Student: How does a nanobody grip a site that mixes exposed charges with aromatic and aliphatic patches, spread over strands, helices and loops? The target is a DUF3558 domain-containing protein from Cellulomonas.

Target sequence: MRAPLWGLAALLLSASLAGCTSSTEEEPMPTQIPSQPAAEADLVCGMDRSDVETAMGLEVGRVEGDLETTDADGKRTCDIWPTDTSLVDGAMLFVSVQPASSTEGVKLRAEVDGTATGVTDPTVRYQDLDGAAWSGSVGASSVVFVGDQVVSLTSTWKGDGRDPLKDLPALSSQVAASQELEG

Starting nanobody: QVQLVESGGGLVQAGGSLRLSCAVSGRISSGLFIGWFRQAPGKEREFVAGIIWSQSTSYVADSAKGRFTISRDNAKNSVYLQMDSLKPEDTALYYCAAGRVVFIDNPLPPSRYDYWGQGTQVTVSS

Tutor: It has to pair charges and cover nonpolar surface with side chains that fit. All structures and binding changes here are computed, not measured. Numbering is sequential along each chain, not an antibody scheme. Every replacement is in the binder, and the template is the best design so far.

Student: How does binding shift, if at all, with glycine in place of Arg100 and isoleucine in place of Val102, both in CDR3?

Tutor: It is predicted to stay about level, so the template stands. Arg100 gives up packing against the target's Leu108, while Ile102 gains that contact but loses valine's backbone hydrogen bond to the target's Ser141. One replacement may offset the other.

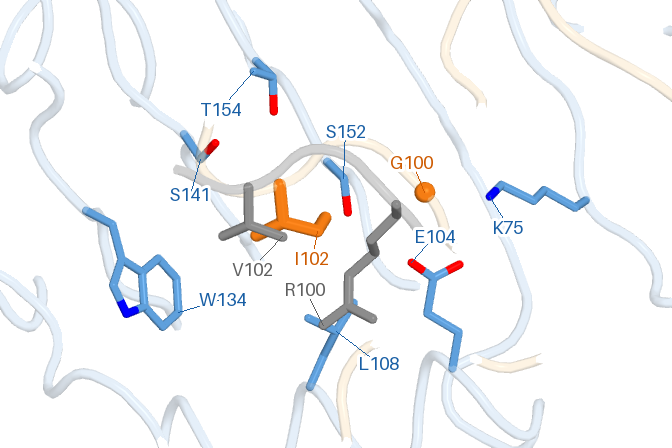
Glycine in place of Arg100 and isoleucine in place of Val102 near the target's Leu108 and Ser141, with old side chains gray, new ones orange and target residues blue. Each close-up shows one of several predicted models, with close polar atoms joined by dashes; some don't hold up in repeat predictions, and the text doesn't count them.

Student: Do arginine in place of Phe103 and proline in place of Asp105, also in CDR3, affect binding?

Tutor: They seem to: predicted binding improves, and this variant becomes the template. Arg103 packs against the target's Trp134 as phenylalanine did, and adds a salt bridge to its Glu111. Arginine's long stem and charged tip suit such neighbours. Pro105 gives up aspartate's hydrogen bonds to the target's Ser137 and makes no lasting contact. The pose also shifts, bringing binder Ser30 to the target's Glu64 and binder Arg100 to its Asp79, so neither replacement alone gets the credit.

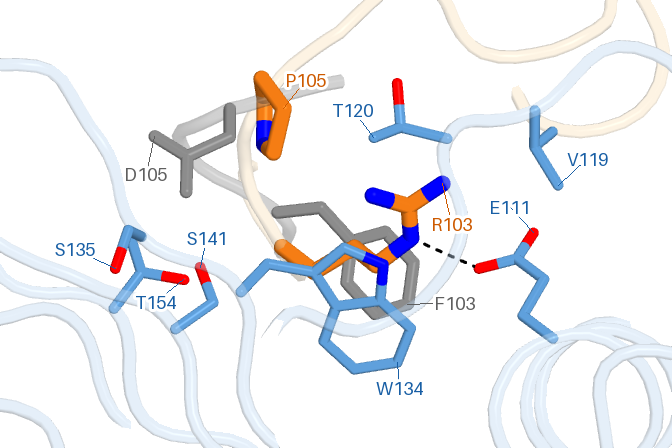
Arginine in place of Phe103 and proline in place of Asp105 near the target's Glu111 and Trp134, with the old binder laid onto the new pose.

Student: How does arginine in place of Gly31, in CDR1, with alanine in place of Val102 compare with this template?

Tutor: It probably underperforms by far, with no reliable pose predicted. In the template, Gly31's backbone hydrogen-bonds to the target's Asp79, while Val102 packs against its Glu104 and Leu108 and bonds through the backbone to its Thr154. Added bulk at one spot and lost bulk at the other could both hurt.

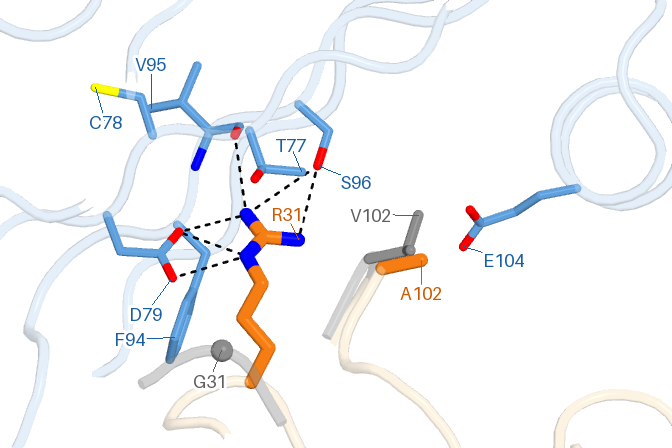
Arginine in place of Gly31 and alanine in place of Val102, with the target's Asp79, Phe94 and Glu104.

Student: Stronger, weaker or unchanged: arginine in place of Gly31 with glycine in place of Gln55, in CDR2?

Tutor: Weaker, as predicted. Arg31 forms a salt bridge with the target's Asp79 and packs on its Thr77 and Phe94, but sits near its positive Lys75. Binder Arg100 loses Asp79 and Thr77, suggesting the arginines compete. Gly55 trades glutamine's hydrogen bonds to the target's Ala91 and Thr156 for a backbone bond to its Asp89.

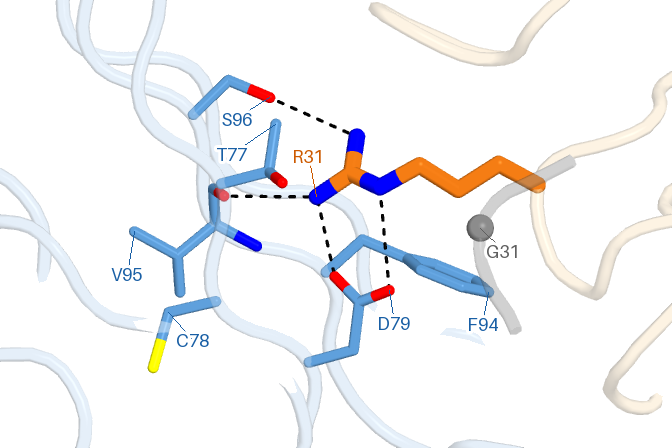
Arginine in place of Gly31 beside the target's Thr77, Asp79 and Phe94.

Student: Which way does binding move with arginine in place of Gly31 and isoleucine in place of Thr57, in CDR2?

Tutor: Downward, in the prediction. Ile57 packs against the target's Thr156, which threonine only grazed. But Arg31 again takes the target's Asp79 while binder Arg100 loses it, so the new salt bridge looks like an exchange rather than a gain.

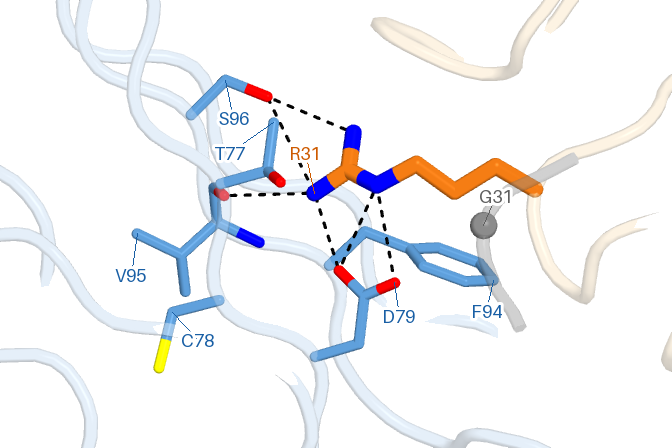
Arginine in place of Gly31 near the target's Asp79, Val95 and Ser96.

Student: Does isoleucine in place of Thr57 with alanine in place of Val102 make a difference?

Tutor: Apparently so: predicted binding weakens greatly. Ile57 again reaches the target's Thr156. Ala102 keeps the backbone bond to the target's Thr154 but loses the packing on its Glu104 and Leu108, probably because a methyl group is too short. Binder Ile52 also leaves the target's Phe94.

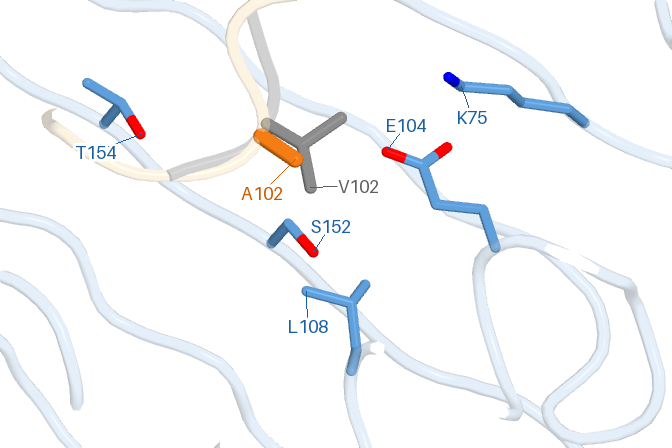
Alanine in place of Val102 near the target's Glu104, Leu108 and Thr154.

Student: How do you rate leucine in place of Gly31 with histidine in place of Val101, in CDR3?

Tutor: Probably far below the template, and the modelled pose is uncertain. Val101 rests on the target's Phe94 and Thr154, where a polar ring may fit poorly. Leucine may crowd Gly31's close approach to the target's Asp79.

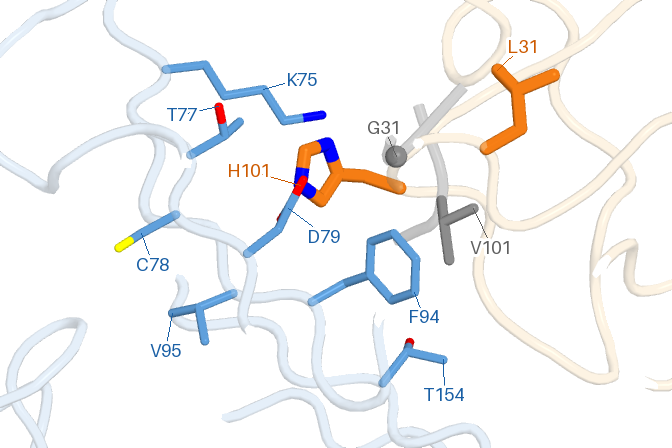
Leucine in place of Gly31 and histidine in place of Val101 near the target's Asp79, Phe94 and Thr154.

Student: Where would you class threonine in place of Ser30, in CDR1, with arginine in place of Gly31?

Tutor: As a weaker predicted binder. Thr30 keeps serine's packing on the target's Trp81 but loses its hydrogen bonds to the target's Glu64 and Asp79, despite retaining a hydroxyl. Arg31 once more pairs with that aspartate as binder Arg100 lets go.

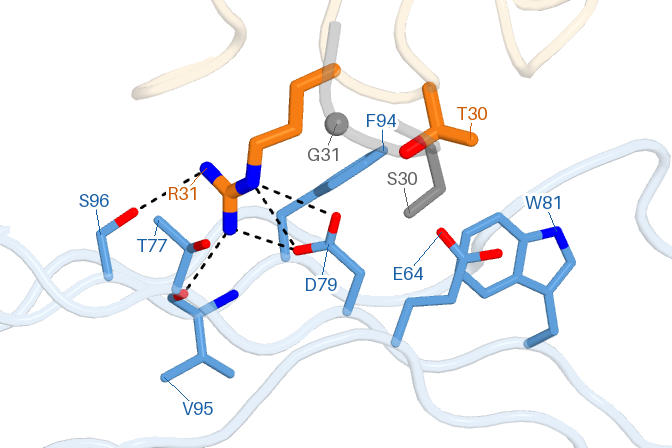
Threonine in place of Ser30 and arginine in place of Gly31 near the target's Glu64, Asp79 and Trp81.

Student: What happens to binding with alanine in place of Ile104 and aspartate in place of Pro109, both in CDR3?

Tutor: It is predicted to fall steeply, with no dependable pose. Ile104 packs on the target's Gly136 and Ala140 and bonds through its backbone to the target's Ser141. Pro109 lies against the target's Val119. Shrinking one and charging the other plausibly strips away nonpolar contact.

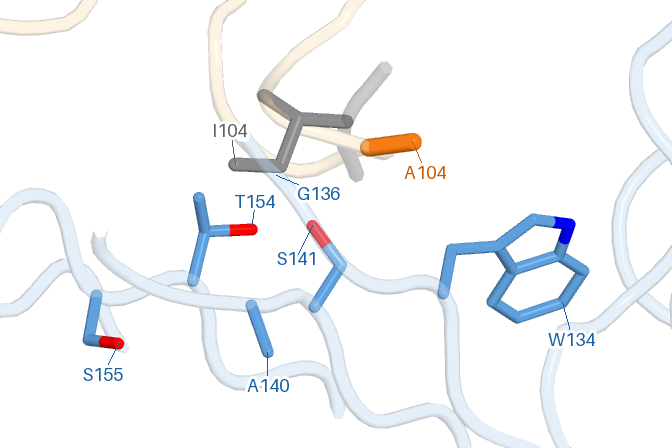
Alanine in place of Ile104 near the target's Gly136, Ala140 and Ser141.

Student: Is binding affected by isoleucine in place of Val101 and aspartate in place of the binder's Leu108, in CDR3?

Tutor: It seems so: computed binding improves, making this the new template. Ile101 keeps valine's contacts with the target's Phe94 and Thr154, perhaps filling the space better. The leucine only brushed the target's Glu111, and Asp108 has no steady partner. Binder Asn106 gains a backbone bond to the target's Thr120. The contacts don't settle which replacement matters.

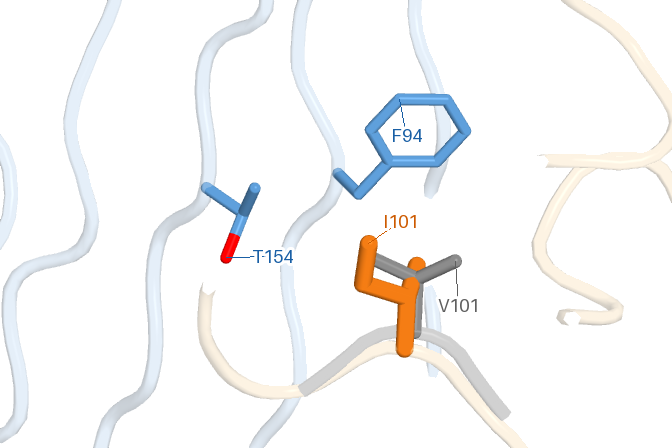
Isoleucine in place of Val101 beside the target's Phe94 and Thr154.

Student: Against that template, how does arginine in place of Gly31 with leucine in place of Ile104 fare?

Tutor: It probably falls far short. Arg31 pairs with the target's Asp79, while binder Ser30 loses its bonds to the target's Glu64. Leu104 keeps the backbone bond to the target's Ser141, but packs on its Thr154 instead of its Ala140.

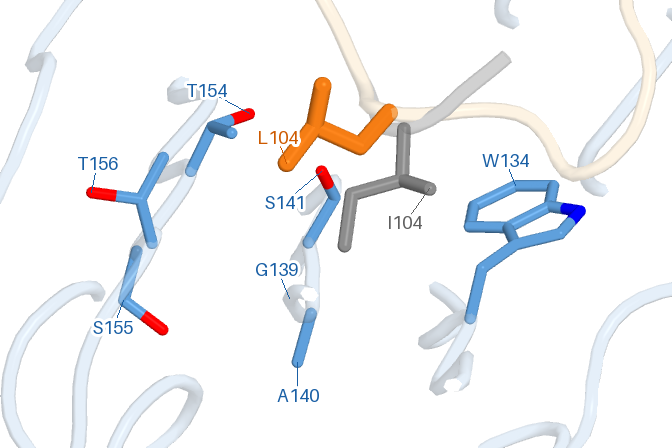
Leucine in place of Ile104 near the target's Ala140, Ser141 and Thr154.

Student: Is alanine in place of Val102 with leucine in place of Ile104 stronger, weaker or the same?

Tutor: Weaker, by prediction. Ala102 only skims the target's Glu104, Leu108 and Thr154, losing valine's packing and backbone bond. Leu104 still bonds to the target's Ser141 but now leans on its Val138 and Gly139, hinting that leucine has no settled seat.

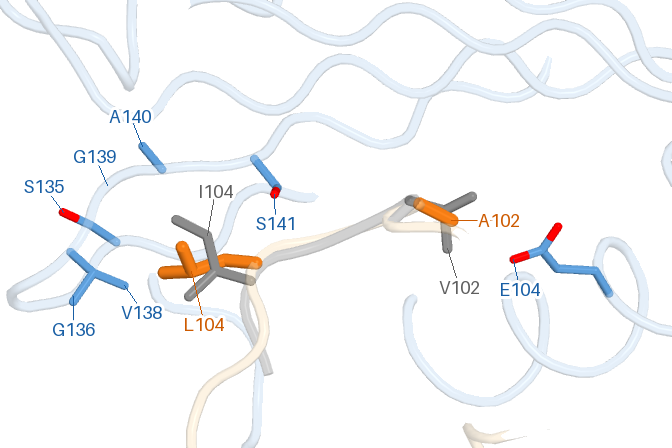
Alanine in place of Val102 and leucine in place of Ile104 near the target's Glu104, Val138 and Ser141.

Student: On the current template, how does binding shift with arginine in place of Gly31 and isoleucine in place of Thr57?

Tutor: Sharply downward, in the prediction. Ile57 gains packing on the target's Val138 and Thr156, and Arg31 reaches its Asp79. Yet Arg31 also nears the target's Lys75, and binder Ser30 loses the target's Glu64. The extra contacts apparently don't repay the disturbance to CDR1.

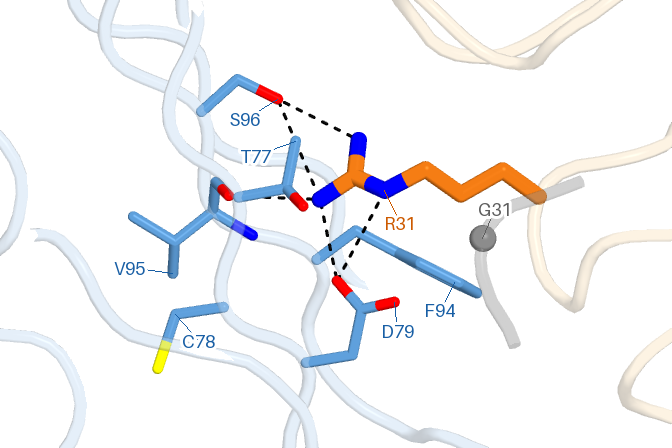
Arginine in place of Gly31 among the target's Thr77, Asp79 and Phe94.

Student: Does arginine in place of Gly31 with alanine in place of Val102 alter binding on this template?

Tutor: It appears to: modelled binding weakens greatly. Arg31 takes the same position, and binder Ser30 again parts from the target's Glu64. Ala102 loses both the packing on the target's helix and the bond to its Thr154, so two regions loosen together.

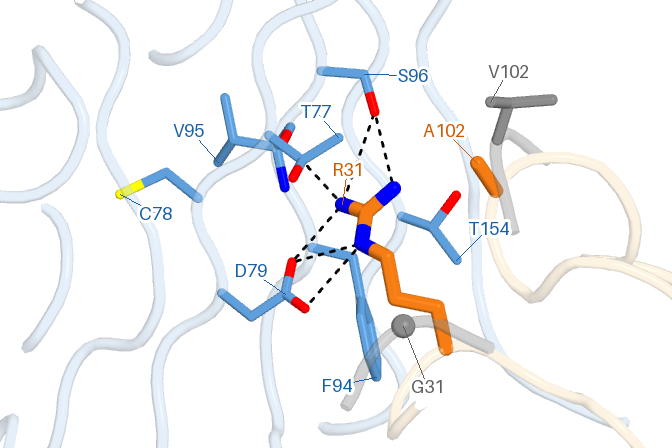
Arginine in place of Gly31 and alanine in place of Val102 near the target's Asp79 and Thr154.

Student: How does isoleucine in place of Thr57 with alanine in place of Val102 compare now?

Tutor: It probably underperforms by a wide margin. Ile57 finds no lasting contact this time, Ala102 hardly reaches the target's Ser152 and Thr154, and binder Ile52 leaves the target's Phe94. Valine's packing is lost with little in return.

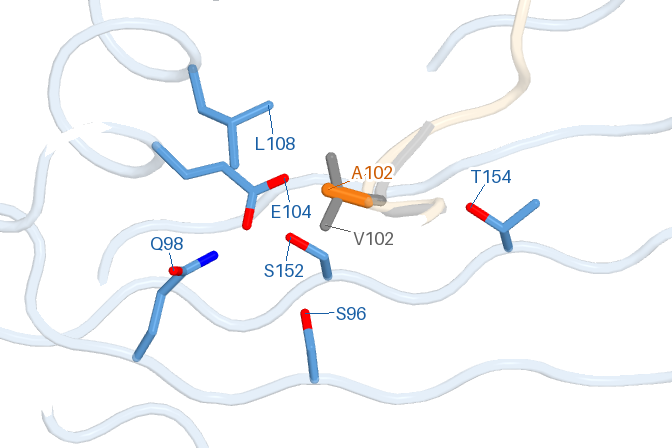
Alanine in place of Val102 near the target's Leu108, Ser152 and Thr154.

Student: How would you sort tyrosine in place of Ser30 with glutamine in place of Arg100?

Tutor: As a much weaker predicted binder, without a trustworthy pose. Ser30 hydrogen-bonds to the target's Glu64 and Asp79, where tyrosine may be too bulky. Neutral glutamine cannot reproduce Arg100's salt bridge to that aspartate.

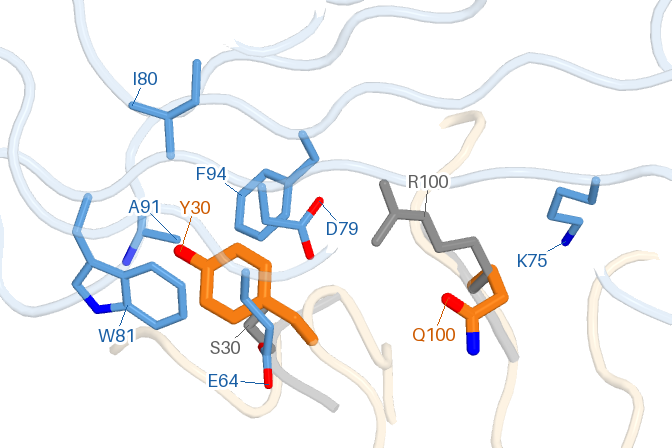
Tyrosine in place of Ser30 and glutamine in place of Arg100 near the target's Glu64, Asp79 and Trp81, with the variant laid onto the template's pose.

Student: Which design comes out best?

Tutor: The template carrying Ile101, Arg103, Pro105 and Asp108. It is predicted to bind far better than the start, with moderate confidence in its interface.

Final sequence: QVQLVESGGGLVQAGGSLRLSCAVSGRISSGLFIGWFRQAPGKEREFVAGIIWSQSTSYVADSAKGRFTISRDNAKNSVYLQMDSLKPEDTALYYCAAGRIVRIPNPDPPSRYDYWGQGTQVTVSS

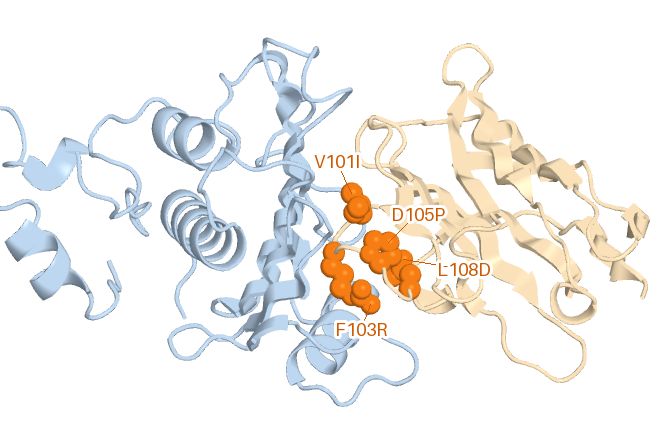
The whole final complex, target pale blue and binder pale orange, with side chains that differ from the start as orange spheres.

Student: So what does this target want from a binder?

Tutor: The predictions favor arginines at binder positions 100 and 103, facing the target's Asp79 and Glu111, though Arg100 looks dispensable in the starting pose. They favor branched nonpolar side chains between and beside them: Ile101 on the target's Phe94, Val102 against its Leu108, and Ile104 on its Ala140, with the backbone at 102 and 104 bonded to its Thr154 and Ser141. Small Ser30 and Gly31 let CDR1 approach the target's acidic residues. Binder Gln55 supplies further hydrogen bonds, and Pro109 covers the target's Val119.

Since replacements come in pairs, individual blame is an inference. Still, the predictions argue against bulk at 30 or 31, alanine at 102, histidine at 101, alanine or leucine at 104, and new contacts that displace existing ones.